# A minibinder for a putative zinc protease domain

The target is a putative ATP-dependent zinc protease domain-containing protein from Flavobacteriia: MAKRVLGRIETVDLPSIPWMAVECRIDTGAFRSSMHCEDIHVESDGGVSVLVVTFQGEDSHTEHRFTDFRETQVKSSNGLSENRFLVTLPVHIFGTDFSTEFTLTNRTEMKYPVLLGRTFLRHGFIVDVRRTNQSLKAPR

The starting design is a 94-residue minibinder: GSKTYTLEIELQAPSTEEAIEKANDKFYDLLEEFIDIIEEDNEGATVVILIDMEDLTFTTVVNGKAYTKSLDSPDGSIGKEIGNTVYFAMVITV

Structure prediction before any mutation:
């Protein structure tokens, strides 16, 4: 089966949010995908940690709750550690859903609110560094 | 013969995430410029660079003929982290 070609910028759907027709960066330099969200916090519900995430979404400020989230730590140049939360979401492109893990961040300055990294690209994608919007040329 | 072209990018940033984003913003622009250089050196041939993250391969296509190398070999690398510095290296043989 021929592998699908992506450019450096593509358009995907995030159906579980929903957030449709999202312009994203294809980032071969990033191990994991990342996504901007409006708010992230943890609540305790009967002794169980619940990650509450407000996504940008089509209706603005779509809230979701996760019990199966992960945490990781990252260090800044000053040596300070910051926690990052990770959730798995489906990405719809070329008529197919692909599940991938996203590091969630609240960065209003991002040019592209969704970055798709190497763990997503391992689903049989090839990146052509001179192209864009190959996702828009295929039938849904 | 063949000629070898090496692209190396080194960026320093406050965090690995920020460094990767900055490297990516620069990386594709630099690759496009690098492809233009290769095309001029090779009599205006069309050069396409394809990166396969499943097979970890780097393919140079020159006028429709493909040359594929492994990205986890000494003559190829994709993004690695050493402290606050993100290093991108790519070796292309035409």
């Amino acid at each position: 089966m021929a592998k699908r070609v992506l450019g450096r910028i593509e358009t995907v759907d995030l159906p579980s949010i929903p957030w449709m027709a999202v312009e994203c960066r294809i980032d071969t330099g990033a191990f994991r995908s990342s996504m901007h969200c409006e708010d992230i916090h943890v609540e305790s519900d009967g002794g169980v940690s619940v990650l509450v995430v407000t996504f940008q979404g089509e209706d603005s400020h779509t809230e979701h709750r996760f019990t199966d989230f992960r945490e990781t730590q990252v260090k800044s140049s000053n040596g300070l550690s910051e926690n990052r939360f990770l959730v798995t979401l489906p990405v719809h492109i070329f008529g197919t859903d692909f599940s991938t893990e996203f590091t969630l961040t609240n960065r209003t300055e991002m040019k592209y609110p969704v970055l798709l990294g190497r763990t997503f690209l391992r689903h049989g994608f090839i990146v052509d560094v001179r192209r864009t919007n190959q996702s828009l040329k295929a039938p849904r | 013969g063949s000629k070898t072209y090496t692209l190396e990018i080194e960026l320093q940033a406050p965090s690995t995430e920020e460094a990767i984003e900055k490297a990516n913003d620069k990386f594709y622009d630099l690759l496009e410029e690098f492809i233009d250089i290769i095309e001029e050196d090779n009599e205006g041939a069309t050069v396409v660079i394809l990166i396969d993250m499943e097979d970890l391969t780097f393919t140079t296509v020159v006028n429709g003929k493909a040359y594929t190398k492994s990205l986890d070999s000494p003559d190829g690398s994709i993004g690695k982290e050493i402290g606050n510095t993100v290093y991108f290296a790519m070796v292309i043989t035409v």

The binder's helix 1 runs across a target surface that includes R84, D27, R25, R8 and R130, while its strand 2 pairs with the target strand at V127. All structures and binding changes here are computed, and none has been checked by measurement. Each mutant is made from the template, the best design so far, and compared with it.

## Strand 2 and the loop leading into it

Is the I51V mutant predicted to bind less or more avidly than the template?

About equally, so the template stays. The binder's I51 pairs backbone to backbone with target V127, and valine keeps that hydrogen bond. Both side chains are nonpolar and suit a strand, which probably makes them interchangeable here.

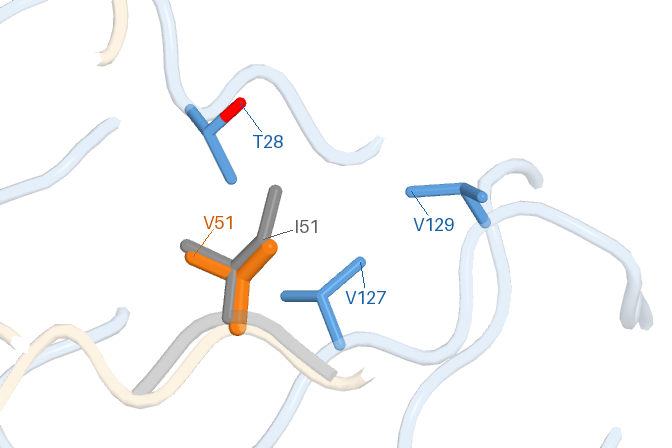
I51V near target T28, V127 and V129, with the old side chain gray, the new one orange and target residues blue. Here and below, any dashes link polar atoms that lie close in one sampled model; the discussion ignores those that don't recur across predictions.

Had the template carried D52E, would it be expected to hold the target more firmly?

No, less firmly, and the mutation is dropped. The binder's D52 lies against target I126 and K3, forming a salt bridge with the lysine. The mutant cannot be placed reliably, so its contacts are unknown. Glutamate keeps the charge, which suggests that length matters too.

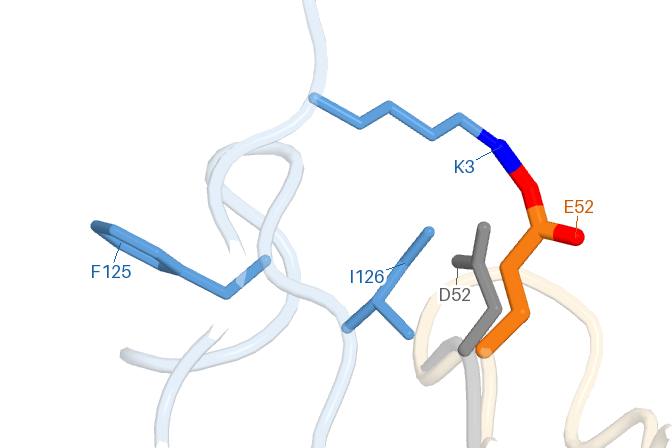
D52E beside target K3, F125 and I126.

If we swap in E43P, does the modelled grip change?

Yes, it improves, and this mutant becomes the template. Neither residue at this binder loop position makes lasting contact with the target, although binder E81 now touches target F31. Proline restricts the backbone and may steady the loop, but the contacts do not establish a cause.

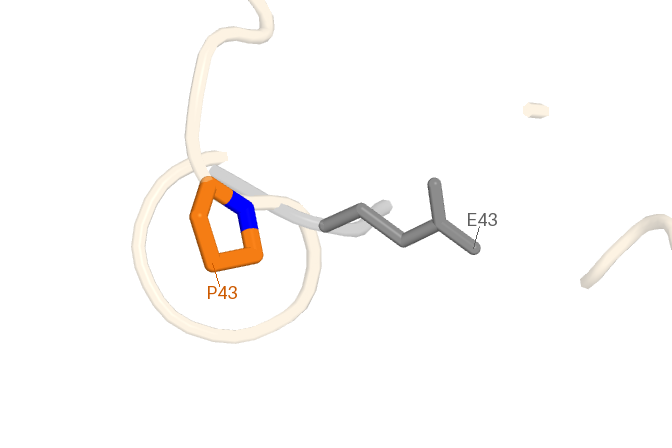
E43P, with no target residue close enough to draw.

True or false: with T46K, the binder is predicted to bind less well than the template.

False; it binds about as well, and the template is unchanged. Threonine and lysine both lack steady target contacts in this loop. Binder E81 leaves target F31, apparently at little cost.

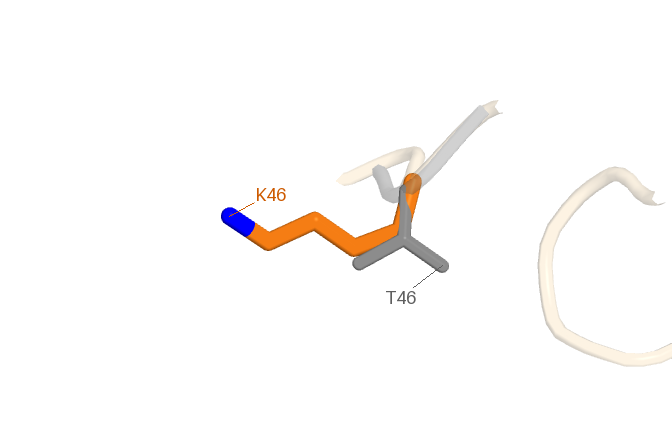
T46K, with no target residue within drawing range.

Is complex formation predicted to be favoured or disfavoured by I51E?

Strongly disfavoured, so isoleucine stays. In this template, I51 rests against target V129 as well as pairing with V127. No trustworthy arrangement emerges for the mutant. Since valine is tolerated, the likely problem is a charge in a nonpolar spot beside the paired strands.

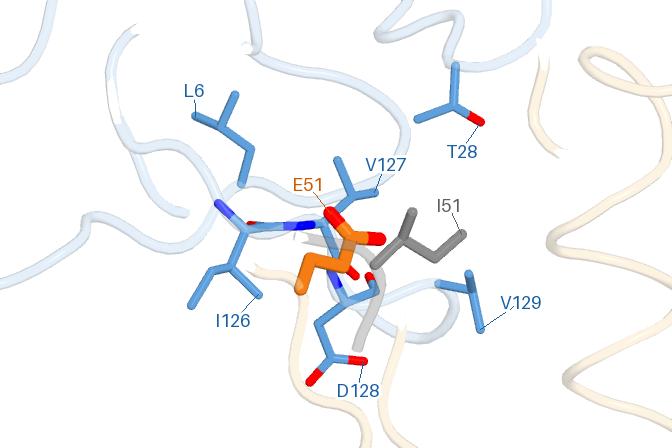
I51E laid onto the earlier design's pose, near target L6, T28, I126, V127, D128 and V129.

## The two ends of the helical face

Should we expect E17M to bind less or more avidly than the template?

Less avidly, and it is set aside. Early in helix 1, binder E17 forms a salt bridge with target R84. Methionine cannot supply the charge and touches target S34 instead, while binder T16 loses target S76. The ion pair may help secure this end of the helix.

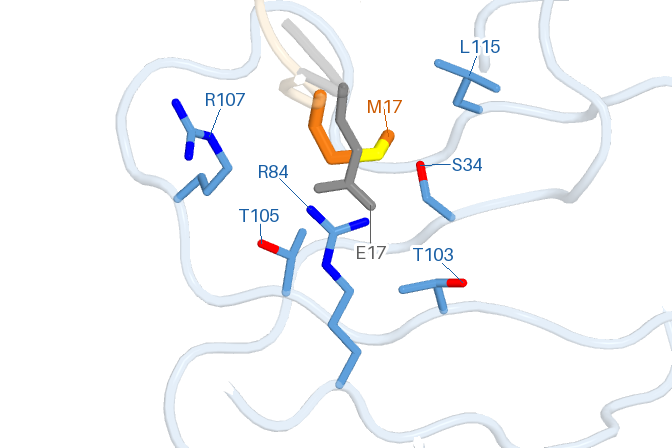
E17M among target S34, R84, T103, T105, R107 and L115.

With E32R in place, would the predicted hold be firmer?

Yes, much firmer, and the mutation joins E43P in the template. The binder's E32, later in helix 1, forms a salt bridge with target R8. Arginine brings a like charge close to R8, yet lies against R8, V129 and R130.

Elsewhere, binder E17 gains contact with target V74, and binder D75 gains a salt bridge and a backbone hydrogen bond with target R118. Binder D29 loses its bridge to R8, and binder E81 leaves target F31. The broader contact of the long side chain, together with these shifts, may outweigh the repulsion.

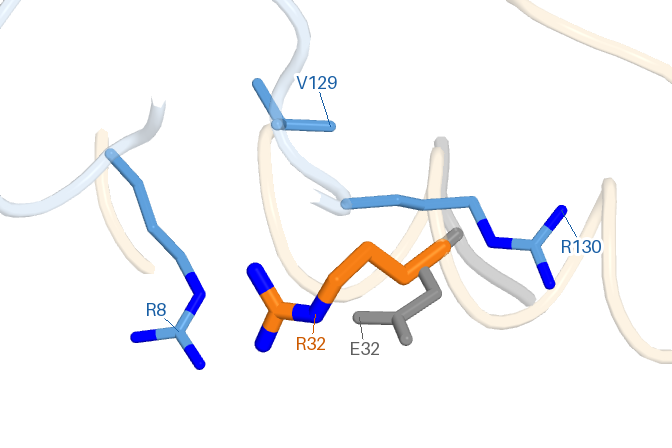
E32R beside target R8, V129 and R130.

## Helix 1 and the outlying strands

Does swapping in F88Y alter the computed hold on the target?

Yes, it weakens greatly, so phenylalanine stays. Neither ring, on the binder's strand 6, steadily touches the target. Even so, binder Y28 loses a hydrogen bond to target T28, and binder D75 lets go of target R118. The added hydroxyl may disturb the binder's own packing.

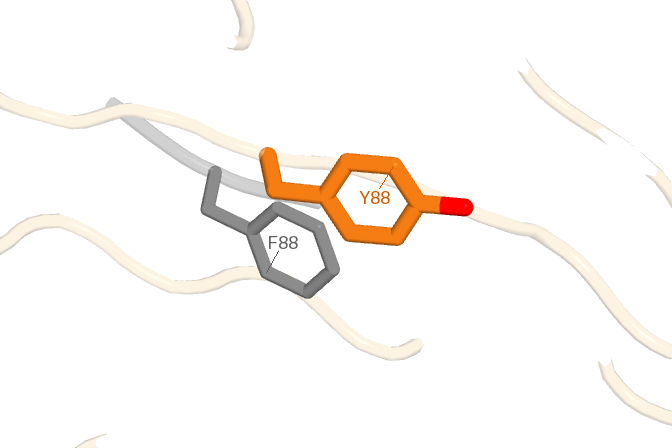
F88Y, with no target residue near enough to show.

True or false: I35S lowers the predicted affinity.

False; it is about the same, and the template stands. Serine, like isoleucine, touches target R130 from helix 1, so bulk seems unnecessary here. Binder I49 gains backbone pairing with target V129, and both I49 and I51 settle against that valine, while binder N24 loses a hydrogen bond to target T28. These shifts may offset each other.

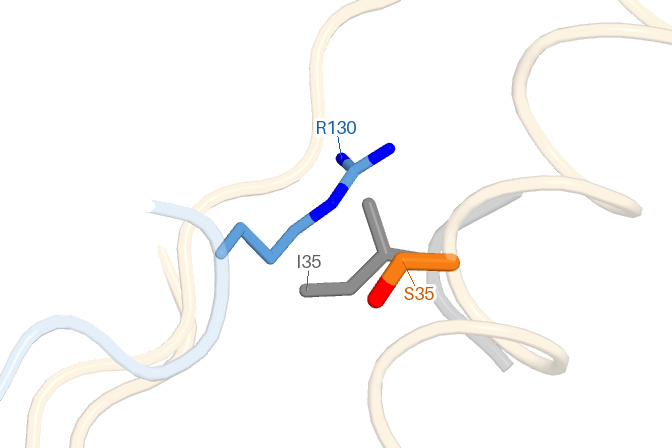
I35S next to target R130.

Does L56N favour or disfavour the complex in the prediction?

It strongly disfavours it and is not kept. Position 56, on the binder's strand 3, has no steady target contact in either form. Binder E54 gains target R122, but binder E17 and D75 lose target V74 and R118, respectively. A polar amide in place of leucine may unsettle the fold that presents them.

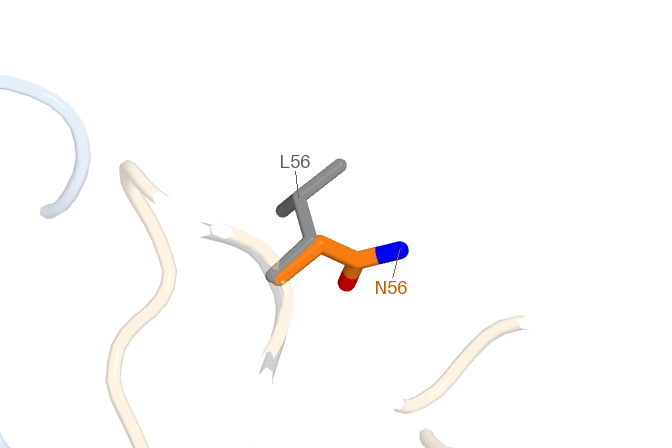
L56N, with no target residue close enough to appear.

Is R32W expected to bind less or more avidly than the template?

Far less avidly, so arginine remains. Tryptophan keeps contact with target R130 and adds a backbone hydrogen bond to it, but gives up R8 and V129. Binder I49 and I51 gain contact with V129, whereas binder E17, E21 and Y28 lose contacts with target V74, L115 and the T28 backbone, respectively. Removing the like charge is not enough; a rigid ring may be unable to follow this surface as arginine does.

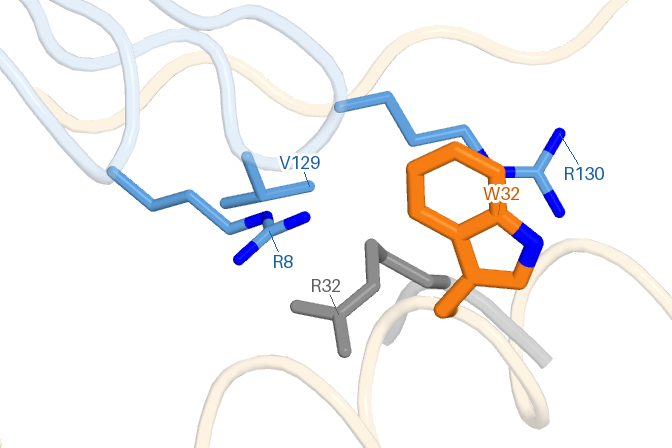
R32W beside target R8, V129 and R130.

Had position 25 been changed by D25Y, would the modelled hold be firmer?

No, far less firm, and the template is retained. Midway along helix 1, binder D25 forms a salt bridge with target R25. Tyrosine still touches the arginine but offers no opposite charge. Binder N24 trades its hydrogen bond to target T28 for a backbone one with R25, and binder T16 and E21 lose target S76 and L115. The ion pair probably helps position the helix.

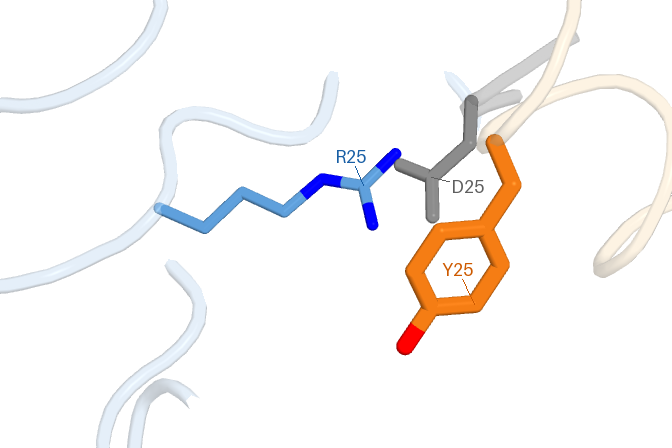
D25Y next to target R25.

If we swap in Y87F, is the binder predicted to hold on any differently?

Yes, it loses hold, so tyrosine stays. Neither residue on the binder's strand 6 has a lasting target contact. Binder Y28 loses a hydrogen bond to target T28, and binder D36 its salt bridge with target R130. The effect appears indirect, and the contacts do not reveal the hydroxyl's role.

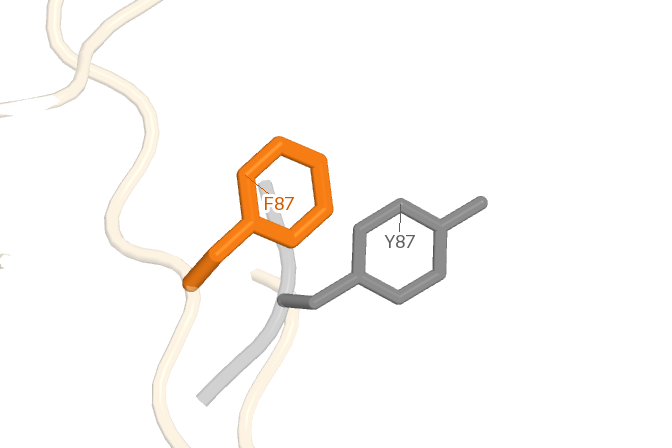
Y87F, with no target residue within drawing range.

## Close contacts along helix 1 and strand 2

True or false: with I20W, the computed binding falls below the template's.

True, by a wide margin, and the mutation is discarded. Binder I20 sits against A30 in a target loop, whereas tryptophan meets target G29. Binder E54 gains target R122, but binder N24 loses its hydrogen bonds to target D27 and T28, and binder T16 leaves target S76. The large ring probably keeps the helix from seating closely.

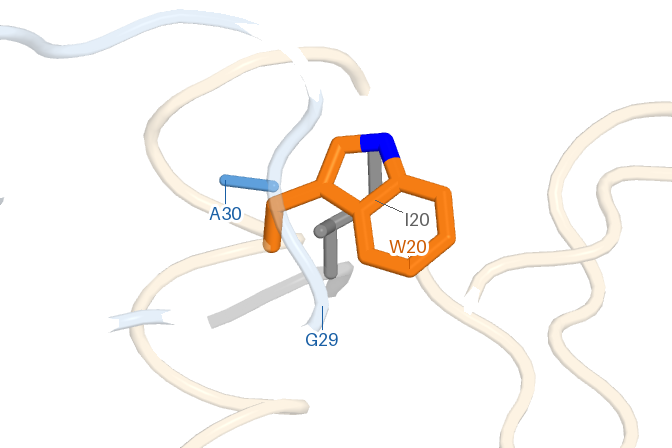
I20W beside target G29 and A30.

Is the modelled complex favoured or disfavoured by V48I?

Neither, and the template stays. On the binder's strand 2, valine and isoleucine both only graze target D128. The extra carbon seems to find nothing useful to do.

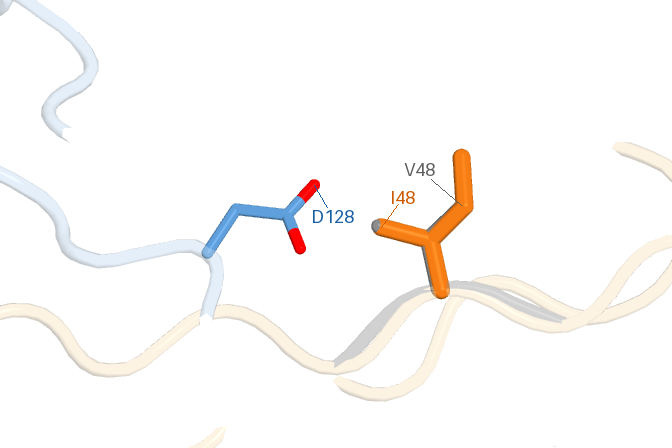
V48I near target D128.

Does the prediction have E17A binding less or more avidly than the template?

Far less avidly, so glutamate is kept. Binder E17 touches target V74 and bridges to R84, while alanine makes no steady contact. Binder T16, E21 and N24 also lose their links to target S76, L115 and D27, respectively. Together with E17M, this suggests that the position needs both reach and negative charge.

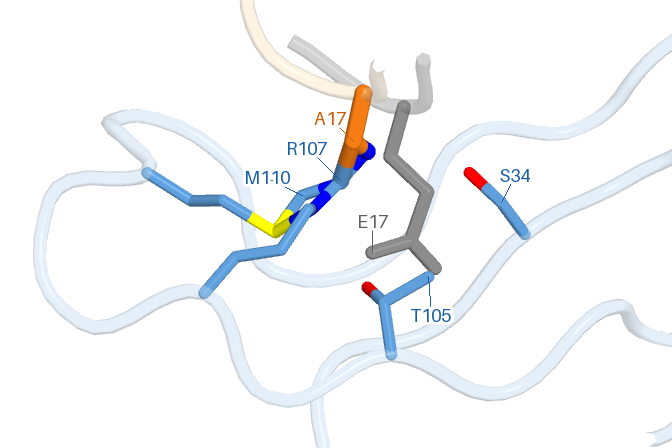
E17A with the old binder laid onto the new pose, near target S34, T105, R107 and M110.

## The interface as a whole

The best design carries E43P and E32R, has a confidently modelled interface, and is predicted to bind far better than the start: GSKTYTLEIELQAPSTEEAIEKANDKFYDLLREFIDIIEEDNPGATVVILIDMEDLTFTTVVNGKAYTKSLDSPDGSIGKEIGNTVYFAMVITV

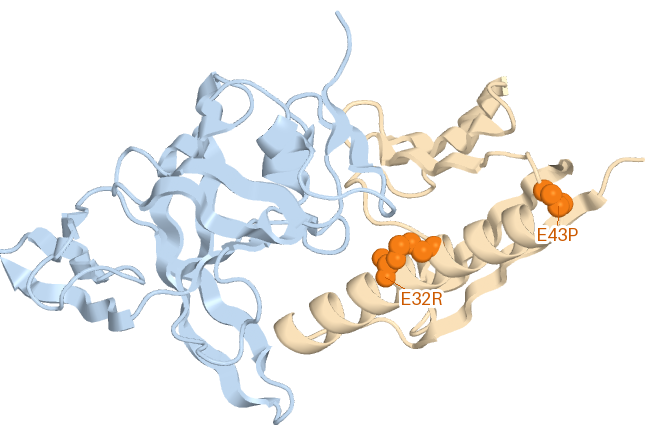
The final complex, with the target pale blue, the binder pale orange and the side chains that differ from the start as orange spheres.

The predictions favour acidic binder residues at 17 and 25, facing target R84 and R25, and the short acid D52 beside target K3. Charge matching has an exception at binder position 32, where arginine lying along target R8, V129 and R130 is preferred to glutamate or tryptophan.

They also favour isoleucine over a bulky ring at binder position 20, and a nonpolar branched residue at 51, where the strands pair. Binder N24 and Y28 hydrogen-bond to the target's I26–G29 stretch, and M53 nestles against target T28, R118 and L121, though none of these is tested by mutation. Binder positions 35, 46 and 48 tolerate the substitutions tried.

Away from the target, the predictions favour P43 and keeping L56, Y87 and F88. The changes to avoid are removing the acids at 17 and 25, lengthening D52, putting an acid at 51, placing tryptophan at 20 or 32, and altering the polarity of those outlying strand residues.